Mutating a minibinder against a bacterial putative adenylyl-sulfate kinase

The starting design is a helical minibinder of 82 residues that lays its first and third helices against a putative adenylyl-sulfate kinase from bacteria. All structures here, like all gains, losses and neutral effects, are computed rather than measured.

Target sequence: MVIWIIGLSGAGKTTLADAVVATARSGGAAVVLVDGDVIRETFGNDLGHSLEDRRRNAERIMRLCRWLDSQGVHVVCAILSLFPEHRKWMRENVKAYHEVYIDAPLHQLQARDVKGLYARYATGQTQQVAGLDLEFPEPEFPDTLIRNDGSETGLLDHATPLARLLMPA

Starting design: SRILSDEEKEELLEMIKMMIPIVKDEYKKYGGKSEEARRELESRIREFKEEAKNVKNLSAEEFQKLFREFYAKFVKLVAENQ

Here is the predicted structure of the unmutated complex.
């Protein structure tokens, strides 16, 4: 199974993904955390931050997730997911797909700015930031919708139900 | 077992390349308190890279087995150092 956790930068994707993976592993599940930021930072010198480079990076992640799933390894993927056609492809090409959307208000993301991304945008050090100068296509029918209004406790309450999807019945 | 085509082999090597930063990031989060655990992980990554480079006639089943053994050791190492 692939759990696809999507949202804007700083929405809590990695925080939730870490908790889901930790919980599932303590329940005996074979699961891998695929963090889109880790993959992007590793290959950032190979790829720029253009929309086309983001598409190529996302396609690498999609192939990895499908491959792991085909090997009987579950995947929790934390990814911005700018391309709705990639979500459709994932749903069609893995054994089971569970889409999680973390909906966090942009003004709260800018105030928290835990990765410094929004500050770098404000000073011109970076461009094409989703939710600012780059449109983020919201999913129409996520399997789990999480409204993250700044409460980390409310976000992490979803970790156990999601982890149960990865554990044997 | 069938022999992997050159294209299949290149795709699998790209998957290995992506797994390395994933494994390192998870080690930092879950296992980074033990210098011995870190050295063990780095040694396993190096061994996996060398095994993957040196295989000219790798079957899909042989690769899957090598990957599962590598990942199982990584998960065990992380769990032991939490």
């Amino acid at each position: 199974m692939v759990i696809w956790i999507i949202g804007l930068s700083g929405a809590g994707k990695t925080t939730l993904a870490d908790a889901v993976v930790a919980t599932a592993r303590s329940g005996g599940a074979a699961v891998v955390l695929v963090d889109g930021d880790v993959i992007r930072e590793t290959f950032g010198n190979d790829l720029g931050h253009s929309l086309e480079d983001r598409r190529r990076n996302a396609e690498r992640i999609m192939r990895l997730c499908r491959w792991l799933d085909s090997q009987g390894v579950h995947v929790v993927c934390a990814i911005l997911s700018l391309f709705p056609e990639h979500r459709k492809w994932m749903r069609e090409n893995v054994k089971a797909y569970h889409e999680v959307y973390i909906d966090a208000p942009l003004h709260q993301l800018q105030a928290r700015d835990v990765k410094g991304l929004y500050a770098r945008y404000a000073t011109g050090q970076t461009q094409q930031v989703a939710g600012l100068d780059l449109e983020f296509p919201e999913p129409e029918f996520p399997d789990t919708l999480i409204r993250n209004d700044g409460s980390e406790t409310g976000l992490l309450d979803h970790a156990t139900p999601l982890a149960r999807l990865l554990m044997p019945a | 077992s069938r022999i992997l085509s050159d294209e299949e082999k290149e795709e699998l090597l790209e998957m290995i390349k992506m797994m390395i930063p994933i494994v390192k990031d998870e080690y930092k989060k879950y296992g980074g308190k033990s210098e011995e655990a870190r050295r063990e992980l780095e040694s396993r990554i190096r061994e996996f890279k060398e095994e993957a480079k040196n295989v000219k006639n790798l079957s899909a089943e042989e690769f899957q087995k090598l990957f599962r053994e590598f990942y199982a050791k990584f998960v065990k190492l992380v769990a032991e150092n939490q």

The binder's Leu12, Met15, Met19, Phe63 and Phe67 gather around a hydrophobic patch formed by the target's Leu64, Trp67 and Leu68. Beside them, binder Met18 and Ile22 cover target Ile39. Farther along helix 1 the interface turns polar, with binder Glu26 and Lys29 forming salt bridges to target Arg25 and Asp18, respectively. Every mutation below is in the binder.

Binding after D25Y is predicted to be stronger than that of the starting design. Asp25 in helix 1 rests against target Val38, and the tyrosine keeps that partner, while binder Met19 gains contact with target Val32. An aromatic ring plausibly suits a nonpolar valine better than a carboxylate does. This mutant becomes the working design.

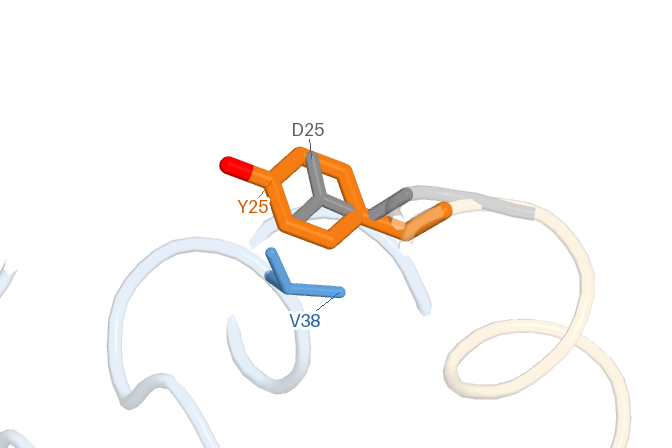
D25Y beside target Val38, with the old side chain in gray, the new one in orange and target residues in blue. Throughout, dashed lines are the polar contacts of just the one model drawn; the text follows the consensus of the predictions, so the two can differ.

The M15L+M18L+K29Y mutant is assessed next, and its predicted binding is far weaker than that of the working design. In helix 1, Met15 had covered target Arg63, Leu64 and Trp67, Met18 had met target Phe43, Arg60 and Leu64, and Lys29 had paired with target Asp18. The mutant cannot be placed reliably on the target. Branched leucines may fit less easily than flexible methionines, and tyrosine cannot form a salt bridge, but the three effects are not separated. The mutations are dropped.

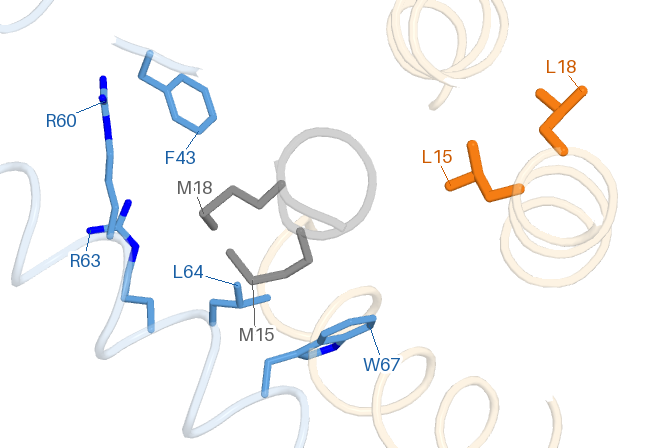
M18L and M15L, laid onto the earlier design's pose, with target Phe43, Arg60, Arg63, Leu64 and Trp67.

If the binder takes on L12M+M19P+E26Q, its engagement with the target is expected to be severely impaired. Leu12 had touched target Trp67, Met19 had lain against target Val32, Leu64 and Leu68, and Glu26 had bonded to target Arg25 and the Leu33 backbone. No dependable pose emerges. Proline is a natural suspect because it breaks backbone hydrogen bonding within helix 1, though it is not tested alone. The working design stays as it is.

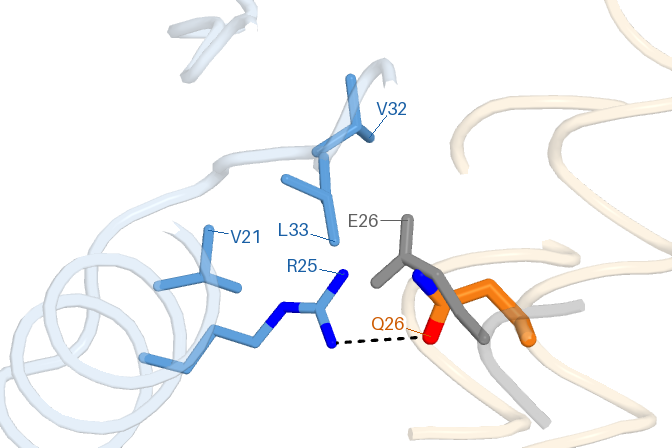
E26Q with target Val21, Arg25, Val32 and Leu33.

E47R appears inconsequential for predicted binding. Neither side chain at this helix 2 position makes a lasting contact with the target, which probably explains why a charge reversal is tolerated. Binder Tyr71 loses touch with target Ala30 at no evident cost. The mutation is not kept.

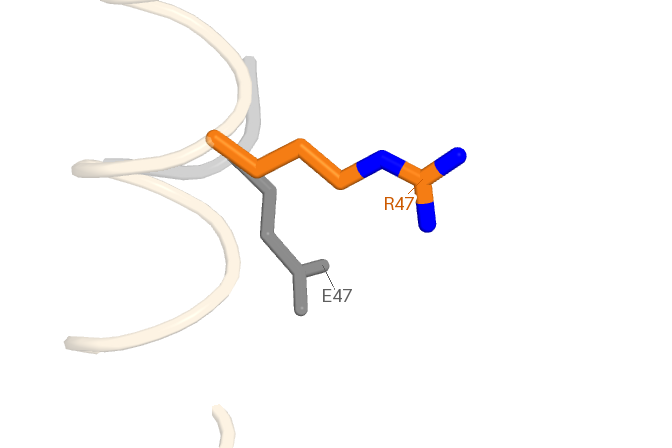
E47R, with no target residue near enough to draw.

Binding after M15L is computed to be about the same. Leucine keeps this helix 1 position against target Leu64 and Trp67 but no longer reaches Arg63, and binder Arg68 loses its hydrogen bond to the backbone of target Gln71. Covering the hydrophobic pair seems sufficient, so M15L alone does not account for the drop with M15L+M18L+K29Y. The working design retains methionine.

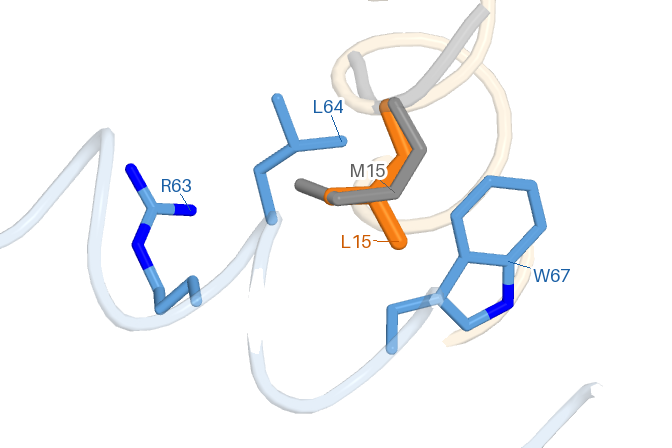
M15L with target Arg63, Leu64 and Trp67.

For the E11N+E26L+F67Y mutant, modelled binding is far weaker than that of the working design. In helix 1, Glu11 had only grazed target Arg66, whereas Glu26 had held target Arg25 and Leu33. In helix 3, Phe67 had nestled against target Trp67, Leu68 and Gln71. Leucine cannot make the glutamate's polar bonds, and tyrosine may push a hydroxyl into a nonpolar site, but without a trustworthy pose both ideas remain conjecture. None of the three is kept.

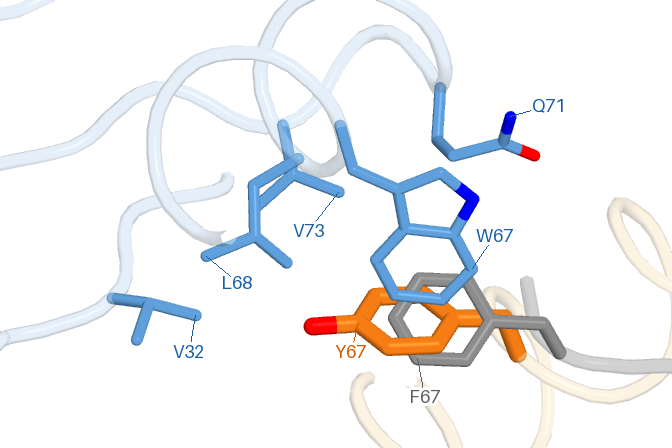
F67Y, laid onto the earlier design's pose, with target Val32, Trp67, Leu68, Gln71 and Val73.

If the binder takes on Y30N, its engagement is expected to be preserved. Tyr30 in helix 1 had hydrogen-bonded to target Asp18 and leaned on Leu33, while asparagine holds on to neither. Binder Tyr25 now reaches target Leu33, which may compensate, although binder Met19, Arg68 and Tyr71 also shed contacts. The contacts do not fully explain the neutral result, and Tyr30 stays.

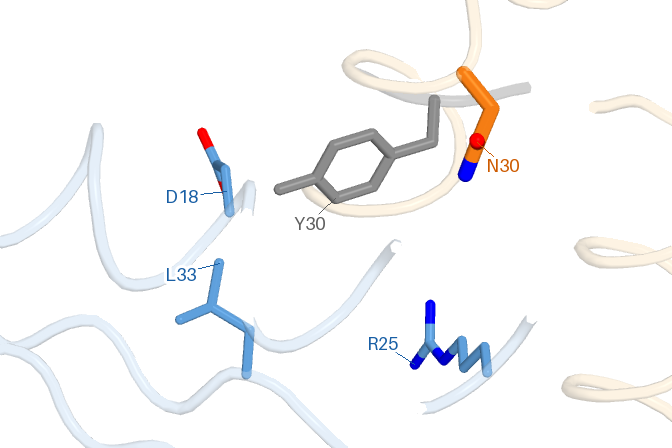
Y30N with target Asp18, Arg25 and Leu33.

E14Q+I22F+E26D, all in helix 1, appears detrimental to predicted binding. Gln14 gives up a salt bridge to target Arg63, while Phe22 keeps target Ile39 and adds Val38. Asp26 still pairs with target Arg25 but loses the glutamate's packing and backbone hydrogen bond at target Leu33. Among other shifts, binder Tyr71 loses its bond to the backbone of target Val31. A looser hold on this stretch of backbone may be the cause, though no single mutation can be blamed. The set is discarded.

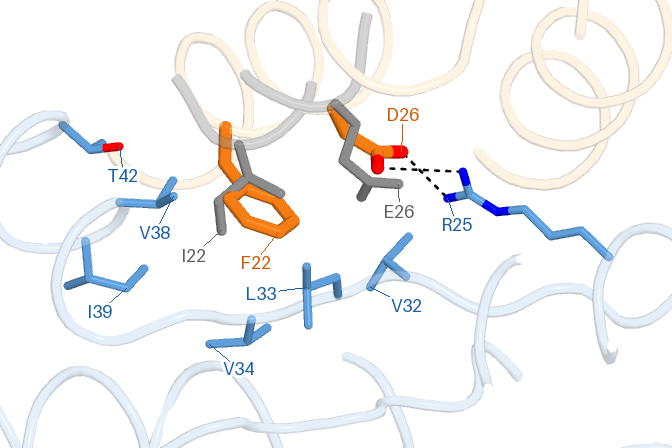
I22F and E26D with target Arg25, Val32, Leu33, Val34, Val38, Ile39 and Thr42.

Binding after F74M is predicted to be essentially unchanged. Phe74 in helix 3 only brushes target Arg25, and methionine finds no regular partner, so there seems to be little at stake here. The working design keeps phenylalanine.

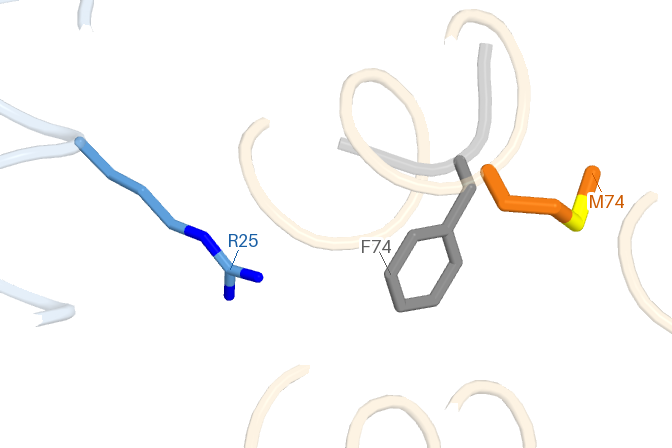
F74M near target Arg25.

The M15Y+E26N+V78M mutant comes next, and its computed binding is far stronger than that of the working design. Tyr15 covers target Arg63, Leu64 and Trp67 as methionine did, now with a broad ring. Asn26 gives up the salt bridge to target Arg25, keeps the hydrogen bond to the Leu33 backbone and adds contact with Val32. In helix 3, Met78 lies against target Arg25, which the shorter valine scarcely reached.

Binder Ile22, Tyr25 and Tyr30 also gain target Val34, Leu33 and Val21, respectively, while a few contacts lapse, including the salt bridge from binder Glu14 to target Arg63. Closer packing along the target's strand is a plausible explanation, but the credit belongs to the set. All three mutations enter the working design.

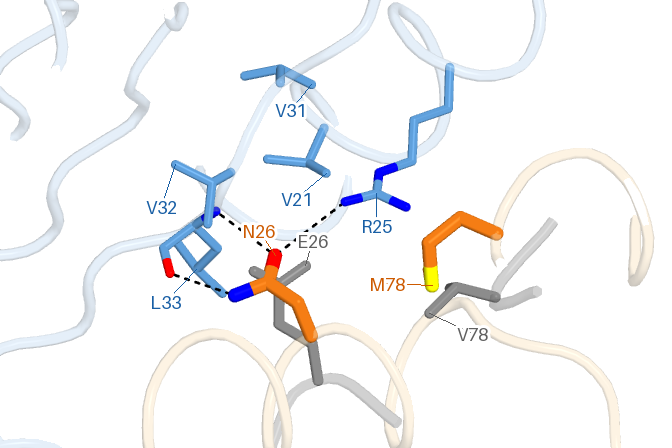
E26N and V78M with target Val21, Arg25, Val31, Val32 and Leu33.

If the binder takes on V75E, its engagement is expected to be enhanced. Val75 in helix 3 had touched target Ala30, and glutamate keeps that contact while forming a salt bridge with target Arg25. That arginine lost its acidic partner with E26N, so the gain probably comes from supplying one from another helix. Binder Tyr30 also picks up target Ala22, and binder Tyr71 picks up target Val32. The mutation is carried forward.

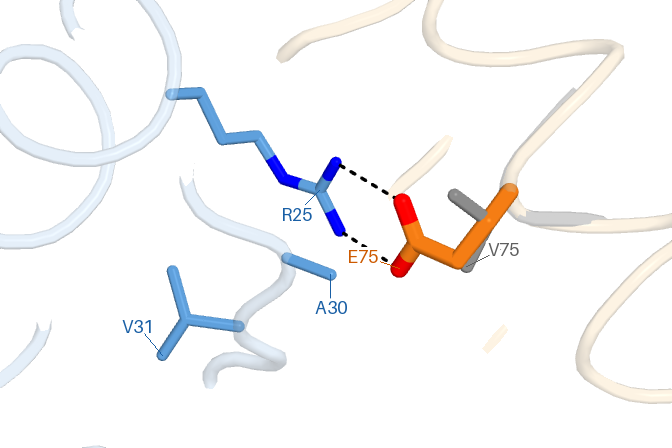
V75E with target Arg25, Ala30 and Val31.

M19L+K65R+L66I appears to make little difference to predicted binding. Leu19 keeps target Leu64 but loses the methionine's contact with Leu68. Positions 65 and 66 in helix 3 have no persistent target contact before or after, and binder Gln64 gains a hydrogen bond to target Gln71. These small changes may offset each other, and the mutations are not adopted.

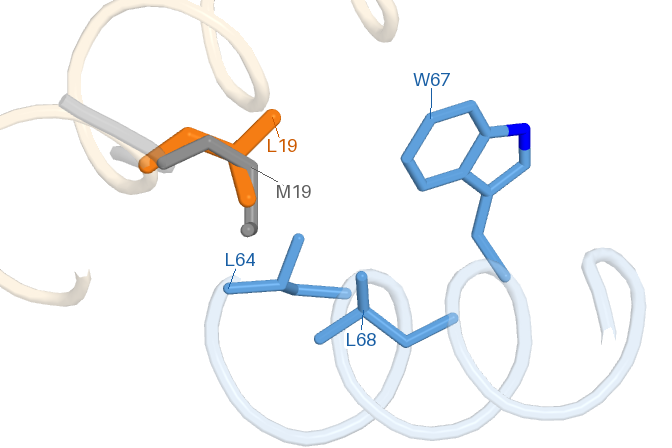
M19L with target Leu64, Trp67 and Leu68.

Binding after R46K is modelled as about the same. One positive side chain replaces another in helix 2, and neither engages the target, so the interface presumably feels little of it. Arg46 stays.

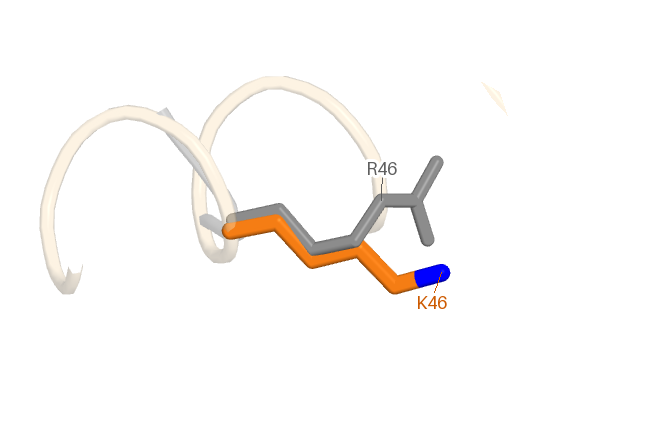
R46K, with no target residue within drawing range.

For the F67N mutant, predicted binding is far weaker than that of the working design. Phe67 in helix 3 had spanned target Trp67, Leu68, Gln71 and Val73. Asparagine still touches target Trp67 and Gln71, and even hydrogen-bonds to the latter, but loses Leu68 and Val73. Its neighbours rearrange too: despite some new contacts, binder Leu12 leaves target Trp67 and binder Met19 leaves target Leu64. A new hydrogen bond apparently cannot repay the removal of a large ring from a hydrophobic cluster. Phenylalanine is retained.

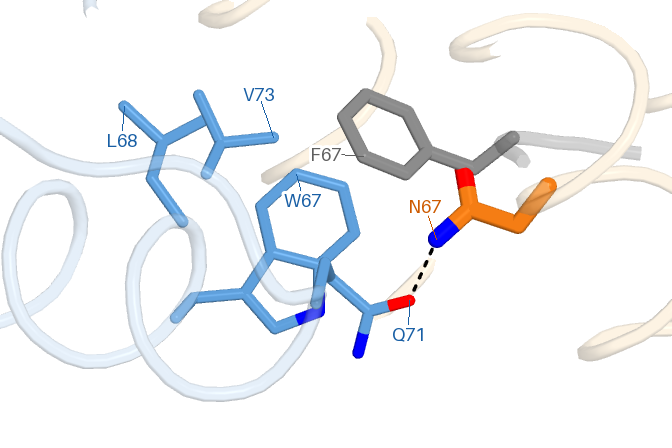
F67N with target Trp67, Leu68, Gln71 and Val73.

If the binder takes on E62I, its engagement is expected to hold level. Neither glutamate nor isoleucine at this helix 3 position settles against the target, so the added hydrophobic surface seems to go unused. Binder Met18 gains contact with target Ile61 without evident benefit, and the mutation is left out.

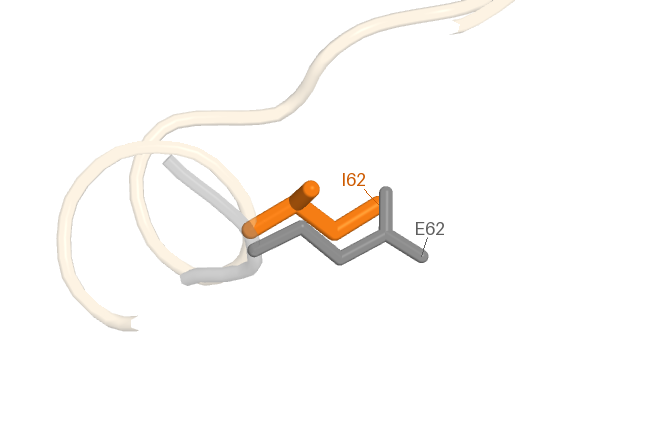
E62I, with no target residue close enough to show.

S5T appears neutral for computed binding. Serine and threonine are both small, hydroxyl-bearing residues, and neither makes a sustained target contact from this loop. The working design is unchanged.

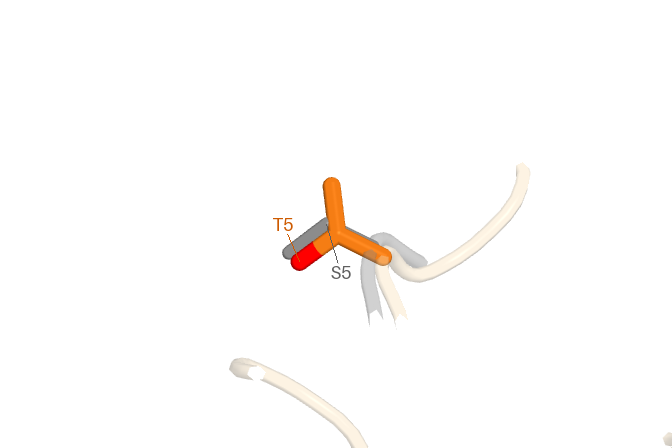
S5T, with no target residue near enough to appear.

The best design overall carries M15Y+D25Y+E26N+V75E+M78 substitutions, the last being V78M. It is predicted to bind far more strongly than the starting design, and its interface is modelled with confidence.

Final design: SRILSDEEKEELLEYIKMMIPIVKYNYKKYGGKSEEARRELESRIREFKEEAKNVKNLSAEEFQKLFREFYAKFEKLMAENQ

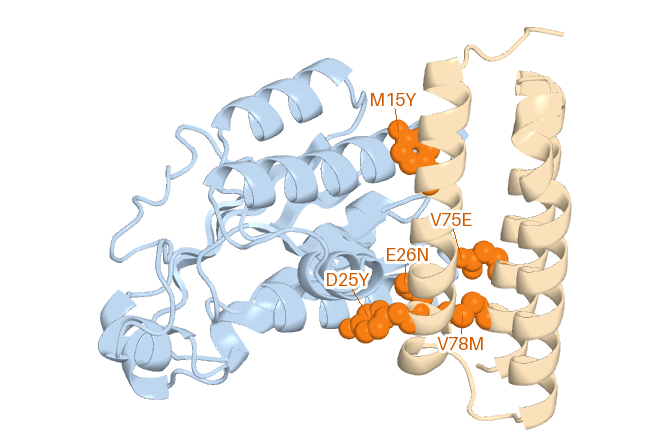
The whole final complex, with the target in pale blue, the binder in pale orange and the side chains that differ from the start as orange spheres.

Against this target, the predictions favor a binder that covers the target's Leu64, Trp67 and Leu68 with sizeable nonpolar side chains. Binder Phe67 has the clearest support, and Leu12, Tyr15, Met19 and Phe63 complete the cluster, with leucine tolerated in place of methionine at positions 15 and 19. Binder Met18 and Ile22 extend the cover to target Ile39. Near the target's Val32 to Val34 strand and Val38, the predictions prefer tyrosine to aspartate at binder position 25, and the favored designs hydrogen-bond from position 26 to the backbone of target Leu33. Target Arg25 is best served by an acidic partner, here binder Glu75, with Met78 packed alongside, although Met78, Tyr15 and Asn26 are supported only as a group.

The predictions argue against a small polar residue at binder position 67 and, less directly, against proline within helix 1 or losing the hydrogen bond to target Leu33. They show nothing gained from the changes at binder positions 5, 46, 47, 62 and 74, which have little or no contact with the target.